# Mutating a minibinder against a DUF4304 domain-containing protein

The target is a DUF4304 domain-containing protein from Flavobacteriaceae.

Target sequence: MKYAELKPGDRIRKLVEEFVQPELTSLGFKLLKSELTFKRKIGDFTQEIYFAKNQRNFGNTIVCFWTILSVKSNYYVKWHEKKYGFKPMNEFVESWYDNHIKTWNTDFWNAGHYDLTEFDNVKLMNDLTKNILTIGLPILDKVSDWEGAADSLMERQRFGFISKIFDFYILAGKEEKAIESLKTAEDYFNSVEDVPSERFEEIKLKKTTYNIV

Starting binder sequence: SLLIQDLRDALLQLYIIKSKKYDKKHDGDDDDKSEAGNIYYDAQSSIERFGKGDKSVTIKILKDAIAKLKAID

Predicted structure:
């Protein structure tokens, strides 16, 4: 089967609809075709799988994309504004490029992008679908839970997100873990250079708001 | 560097927001390349070419790209 006569975006969309959509639809995802994004809601979370096109795609010469995974929560945005009097920077719980996930491996990347002009398209899409189902979905599911999201950030030492780590533990009803996260982050910040002052201000806000010593 | 990590995270999330907004507005049309994508890819290329071993250059590139992405309607 030859996809080579399609424009790059049409080619990517057709392959996603043919190979990925049947699998994700059976799991409750809906495809937003104009955005090429699968969305599924789980409790207070929206899971997204976005197929981002390469800006340099052209004809049958360059046809590349990468997969971006994210979890968002409008509930968190509203909760944060109610709790602190202002909105968080955005609605993301977390986001990943596929090539930034250590367990996500494939033979079908060219310079970190899935490449439909370099590789057999059927084999590539089957491999991509397998990675989505066996690696992507477990990661999305883990952080579609308040404690799971906080644990994920803590395990990966993403202390730039200390404000989120703390808040997610609070939302999970894990006040002791929330308090511990502040100390762990402070210890980390005191052990490294070039910490933005905003990180310490965020810690101070949490301590003041929750009467933590 | 935690600052560089924070800026990279901010850049990625802004890129996702602006890129998807563009795709939705243009129904995924390939003929109109997004300004957000151009800004993001140019920043990554500039960091690889000019930012290796120089934190201040990397920080400047990231801050400039973030400002450009924020300026997109």
């Amino acid at each position: 089967m030859k996809y080579a006569e399609l424009k790059p975006g049409d080619r990517i969309r057709k392959l996603v609809e043919e190979f990925v959509q049947p699998e994700l639809t059976s799991l409750g995802f809906k495809l937003l075709k104009s955005e090429l994004t699968f969305k599924r809601k789980i409790g207070d979370f929206t899971q997204e799988i976005y197929f981002a096109k390469n800006q340099r795609n052209f004809g049958n010469t360059i046809v590349c994309f990468w997969t971006i995974l994210s979890v968002k929560s409008n509930y968190y945005v509203k909760w944060h504004e109610k709790k602190y009097g202002f909105k968080p920077m955005n609605e993301f719980v977390e986001s990943w490029y596929d090539n930034h996930i250590k367990t996500w491996n494939t033979d079908f990347w060219n310079a970190g992008h899935y490449d439909l002009t370099e590789f057999d398209n059927v084999k590539l899409m089957n491999d991509l679908t397998k990675n989505i189902l066996t690696i992507g979905l477990p990661i999305l599911d883990k952080v579609s839970d308040w404690e799971g999201a906080a644990d994920s950030l803590m395990e990966r030492q993403r202390f730039g997100f200390i404000s989120k780590i703390f808040d997610f533990y609070i939302l999970a009803g894990k006040e002791e873990k929330a308090i511990e996260s502040l100390k762990t982050a402070e210890d980390y910040f005191n052990s490294v250079e070039d910490v933005p002052s905003e990180r310490f201000e965020e810690i101070k806000l949490k301590k003041t708001t929750y009467n933590i010593v | 560097s935690l600052l560089i990590q924070d800026l990279r995270d901010a850049l990625l999330q802004l890129y996702i927001i602006k890129s998807k907004k563009y795709d939705k507005k243009h129904d995924g049309d390939d003929d109109d390349k997004s300004e957000a994508g151009n800004i993001y890819y140019d920043a990554q290329s500039s960091i690889e070419r000019f930012g290796k071993g120089d934190k201040s250059v990397t920080i400047k590139i990231l801050k400039d790209a973030i400002a450009k992405l924020k300026a997109i309607d």

All structures and outcomes here are computed predictions, not experimental measurements.

## Leu2 to Ala

How does Leu2 to Ala affect the binder compared with the reference, currently the starting design?

Result: It probably matches the reference. In helix 1, leucine rests against target Phe189 and Val195, which alanine only grazes. That packing appears dispensable, but the mutation is not kept.

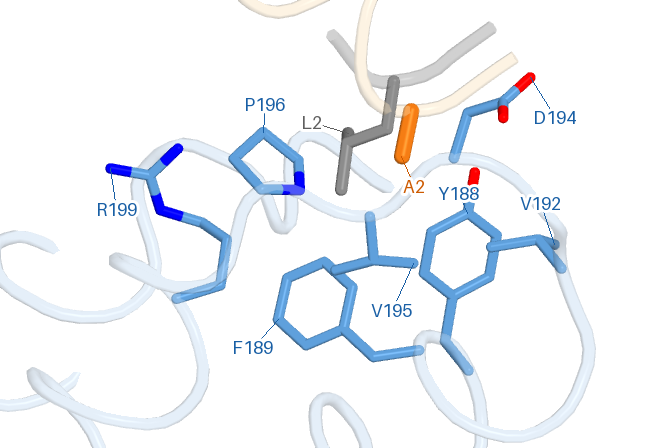
Leu2 to Ala, with the old side chain gray, the new one orange, and target residues, including Phe189 and Val195, blue. Throughout, dashed lines are the polar contacts of just the one model drawn; the discussion ignores those that don't recur across predictions.

## Asp27 to Lys

What is the net effect of Asp27 to Lys on binding?

Result: Essentially none is predicted. This loop residue loses its backbone hydrogen bond to target Arg13, and lysine only brushes target Ser34. Neither that bond nor the negative charge seems essential.

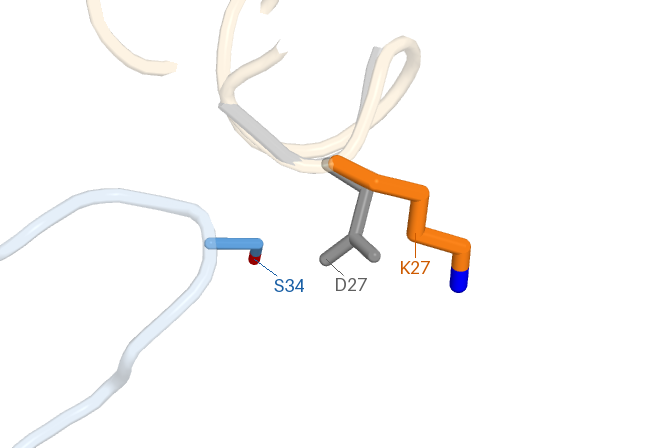
Asp27 to Lys beside target Ser34.

## Leu12 to Pro

Does the Leu12 to Pro variant lose or gain affinity?

Result: Predicted affinity stays about level. Proline usually strains a helix, yet here in helix 1 it keeps leucine's contact with target Tyr97. New contacts at the binder's N-terminus may offset packing lost elsewhere.

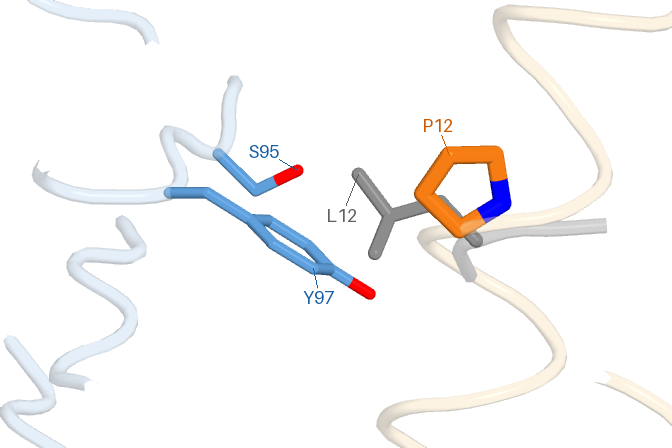
Leu12 to Pro with target Ser95 and Tyr97.

## Gln44 to His

How does Gln44 to His alter recognition of the target?

Result: Predicted recognition improves, and this variant becomes the reference. Neither side chain at this helix 2 position touches the target consistently, so direct contacts do not explain the gain. Elsewhere, binder Leu3 gains a backbone hydrogen bond with target Asp194, while binder Gln5 loses its packing against target Arg158.

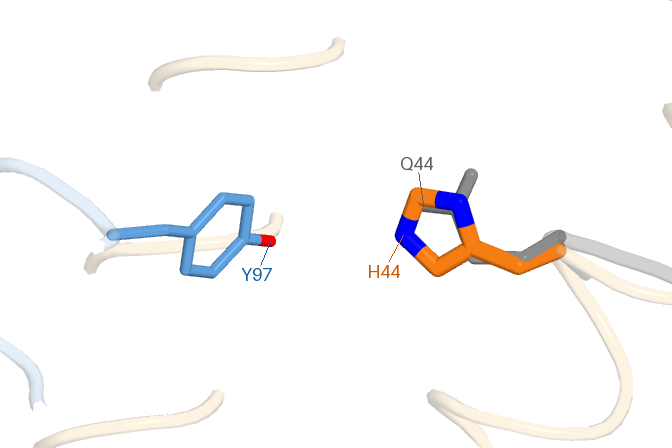
Gln44 to His with target Tyr97.

## Asp31 to Gly

How does Asp31 to Gly compare with the reference, which now carries His44?

Result: It probably underperforms by a wide margin. The loop aspartate forms a salt bridge with target Lys7, whereas glycine only skims target Lys53, Asn54 and Asn57. That bridge also disappears with Leu2 to Ala at no evident cost, so added loop flexibility may contribute here.

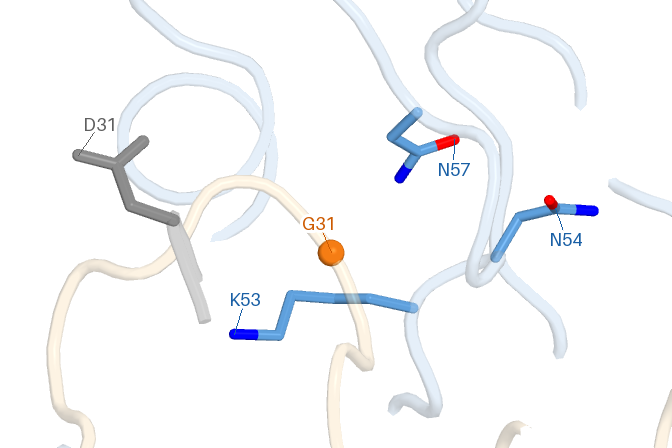
Asp31 to Gly near target Lys53, Asn54 and Asn57, with the old binder laid onto the new pose.

## Tyr40 to Phe

What is the net effect on binding of changing Tyr40 to Phe?

Result: A net loss is predicted. In helix 2, phenylalanine still lies against target Tyr97 and also meets target Trp66, but lacks the hydroxyl that hydrogen-bonds to Tyr97. The extra packing apparently cannot make up for that bond and the contacts lost elsewhere.

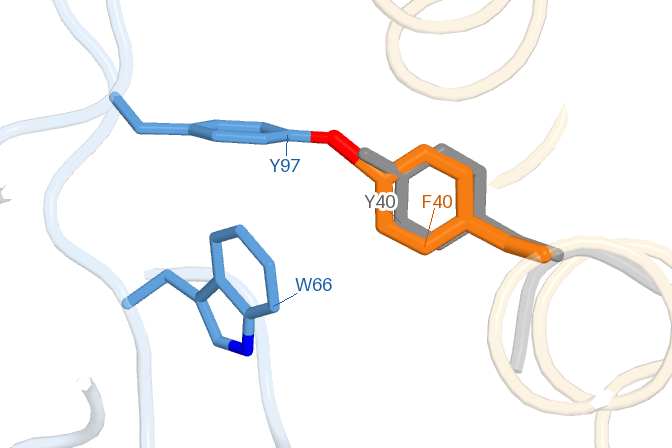
Tyr40 to Phe with target Trp66 and Tyr97.

## Asp30 to Phe

Could you tell me whether Asp30 to Phe loses or gains affinity?

Result: It loses predicted affinity. The loop aspartate touches target Pro8 and hydrogen-bonds to the backbone of target Gly9. Phenylalanine instead spreads across target Gly9, Arg13, Leu36 and Lys53, and its backbone bonds to Lys53. A small acid probably suits this positively charged patch better than a bulky ring.

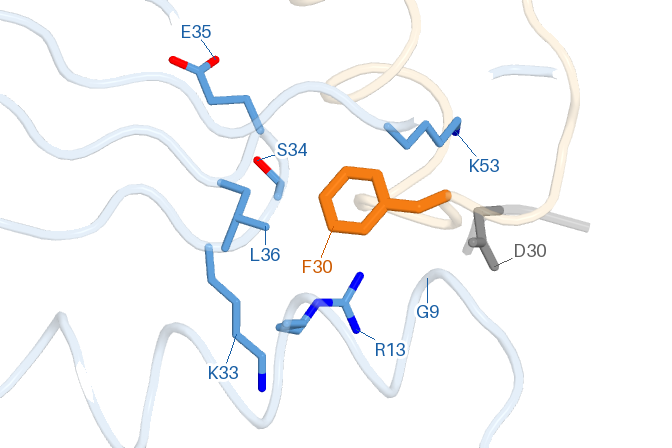
Asp30 to Phe with target Gly9, Arg13, Leu36 and Lys53.

## Ile16 to Met

How does Ile16 to Met change the way the binder recognises the target?

Result: Modelled recognition worsens sharply. Both side chains reach from helix 1 to target Ile68 and Phe92, so their partners alone do not explain the drop. Branched isoleucine may fit this hydrophobic patch more snugly than flexible methionine. Binder Leu2 and Leu3 also lose contacts.

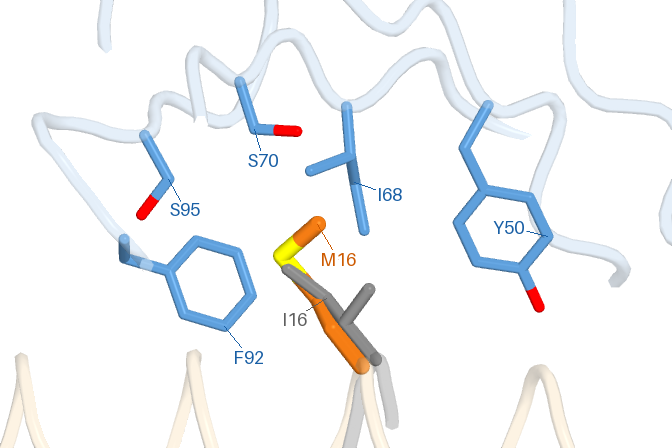
Ile16 to Met with target Tyr50, Ile68 and Phe92.

## Gln5 to Trp

How does Gln5 to Trp fare against the reference?

Result: It probably underperforms. In helix 1, glutamine hardly reaches target Arg158, while tryptophan presses against both it and target His100. However, binder Leu2 loses its packing with target Phe189, Val195 and Pro196, suggesting that the large ring shifts this end of the helix.

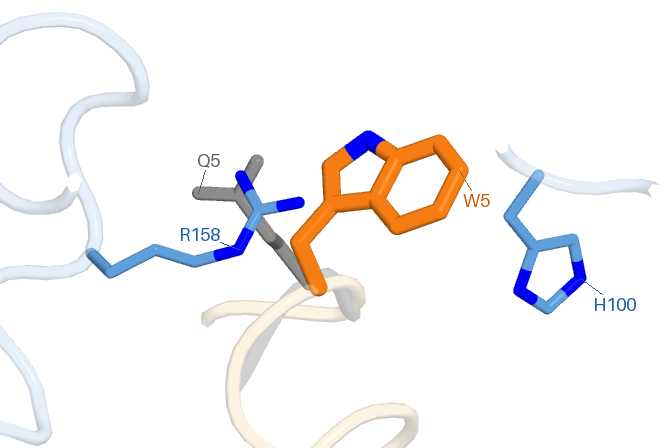
Gln5 to Trp near target His100 and Arg158, with the old binder laid onto the new pose.

## Gln13 to Trp

What does Gln13 to Trp do to binding overall?

Result: Little net effect is expected. This helix 1 glutamine hydrogen-bonds to target Asn90 and touches target Phe92. Tryptophan gives up the bond but covers target Met89, Asn90 and Phe92, apparently an even trade.

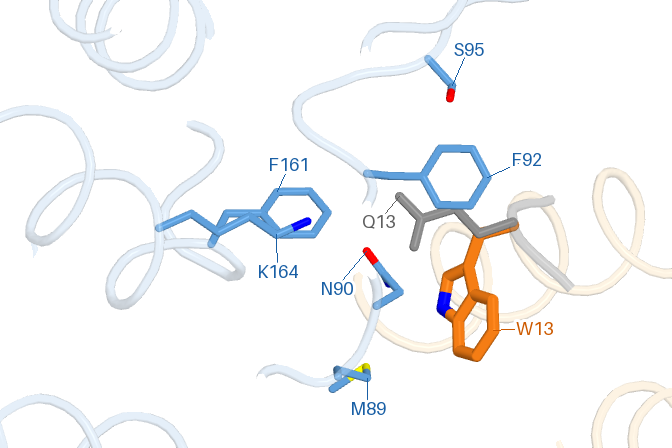
Gln13 to Trp with target Met89, Asn90 and Phe92.

## Lys55 to Ala

Does Lys55 to Ala lower or raise affinity relative to the reference?

Result: Computed affinity falls. The helix 3 lysine forms a salt bridge with target Glu193, while alanine makes no lasting contact. Binder Leu2 and Leu3 also lose contacts with the same target loop, so the charge pair may help hold this region together.

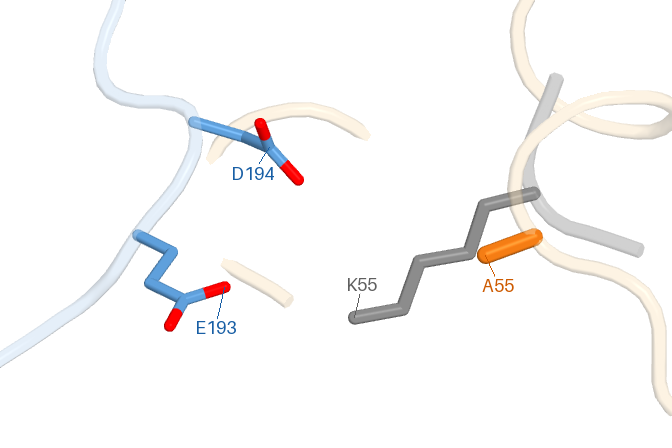
Lys55 to Ala with target Glu193 and Asp194.

## Asp42 to Tyr

What happens to recognition with Asp42 to Tyr?

Result: Predicted recognition worsens. In helix 2, neither the reference's aspartate nor the tyrosine holds a steady contact, leaving the cause unclear. It may be indirect, since binder Leu12 loses its packing with target Tyr97 and binder Tyr40 loses its hydrogen bond to that residue.

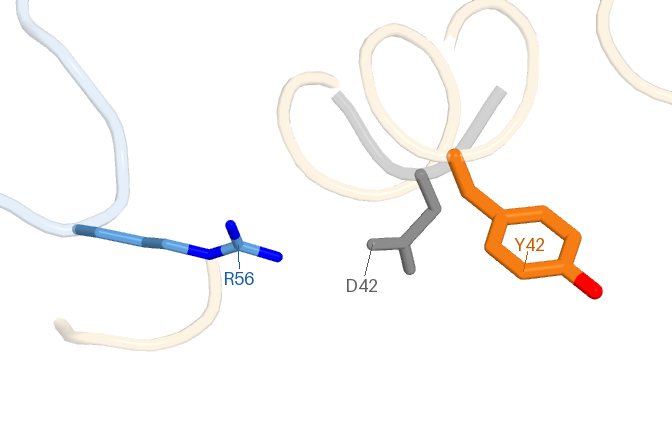
Asp42 to Tyr with target Arg56.

## Asp6 to Glu

How does the binder with Asp6 to Glu compare with the reference?

Result: It probably falls short. Both acids form a salt bridge from helix 1 to target Arg199, and glutamate adds packing against target Gly160 and Arg199. Its extra length may displace the start of the helix, where binder Leu2 and Leu3 lose contacts with target Pro196 and Asp194, respectively.

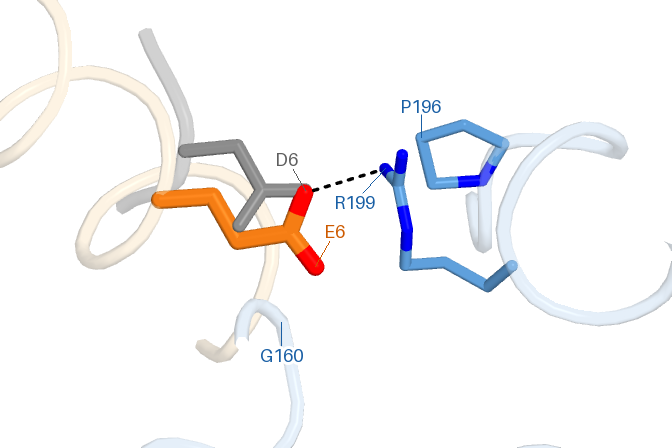
Asp6 to Glu with target Gly160, Pro196 and Arg199.

## Leu12 to Phe

What is the net effect of Leu12 to Phe on binding?

Result: A net gain is predicted, and this variant becomes the reference. From helix 1, leucine contacts only target Tyr97, whereas phenylalanine also reaches target Ile68, Ser95 and Trp96, with no contacts lost elsewhere. The ring probably fills a largely hydrophobic space that both leucine and proline leave open.

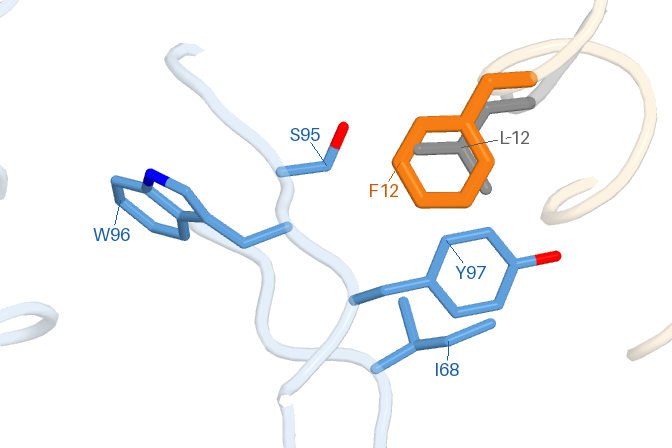
Leu12 to Phe with target Ile68, Ser95, Trp96 and Tyr97.

## Asp23 to Asn

How does Asp23 to Asn alter recognition, with Phe12 and His44 in the binder?

Result: Modelled recognition is about the same, so the mutation is not kept. In helix 1, asparagine retains the hydrogen bond to target Tyr50, which appears not to need a charge. It loses contact with target Glu35, which binder Lys24 now touches.

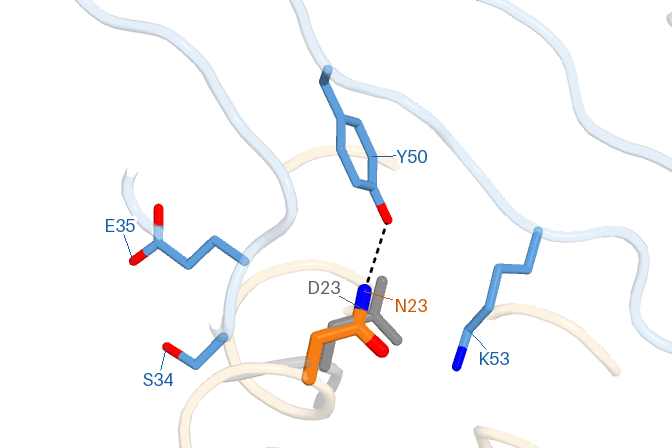
Asp23 to Asn with target Glu35 and Tyr50.

## The resulting design

The best design carries Gln44 to His and Leu12 to Phe. It is predicted to perform far better than the start, and its interface is modelled with confidence.

Final binder sequence: SLLIQDLRDALFQLYIIKSKKYDKKHDGDDDDKSEAGNIYYDAHSSIERFGKGDKSVTIKILKDAIAKLKAID

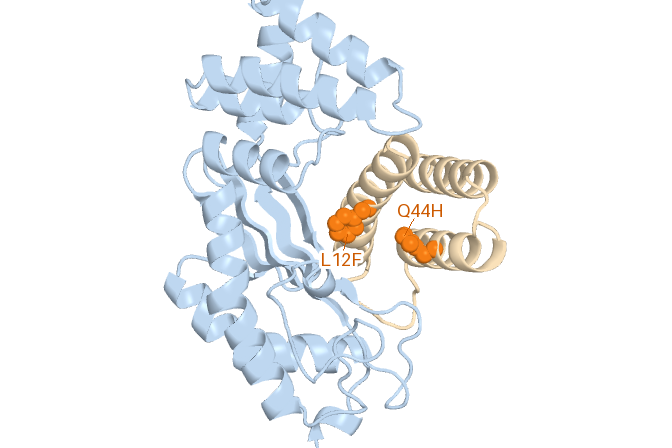
The whole complex, with the target pale blue, the binder pale orange, and binder Phe12 and His44 as orange spheres.

## What does this target want from a binder?

The predictions favor a hydrophobic centre on binder helix 1: aromatic Phe12 against target Ile68, Trp96 and Tyr97, and branched Ile16 against target Ile68 and Phe92. On binder helix 2 they prefer His44, for unclear reasons, and Tyr40, although its hydrogen bond is absent from the final model.

Around that centre, they favor complementary charges. Binder Asp6, Asp30 and Asp31 pair with target Arg199, Lys53 and Lys7, respectively, and binder Lys55 pairs with target Glu193 and Asp194.

Binder positions 2, 13, 23 and 27 tolerate the mutations tried. The predictions argue most strongly against methionine at binder position 16 and glycine at 31, and also against bulky aromatics at 5, 30 and 42, a longer acid at 6, and removing the hydroxyl at 40 or the lysine at 55.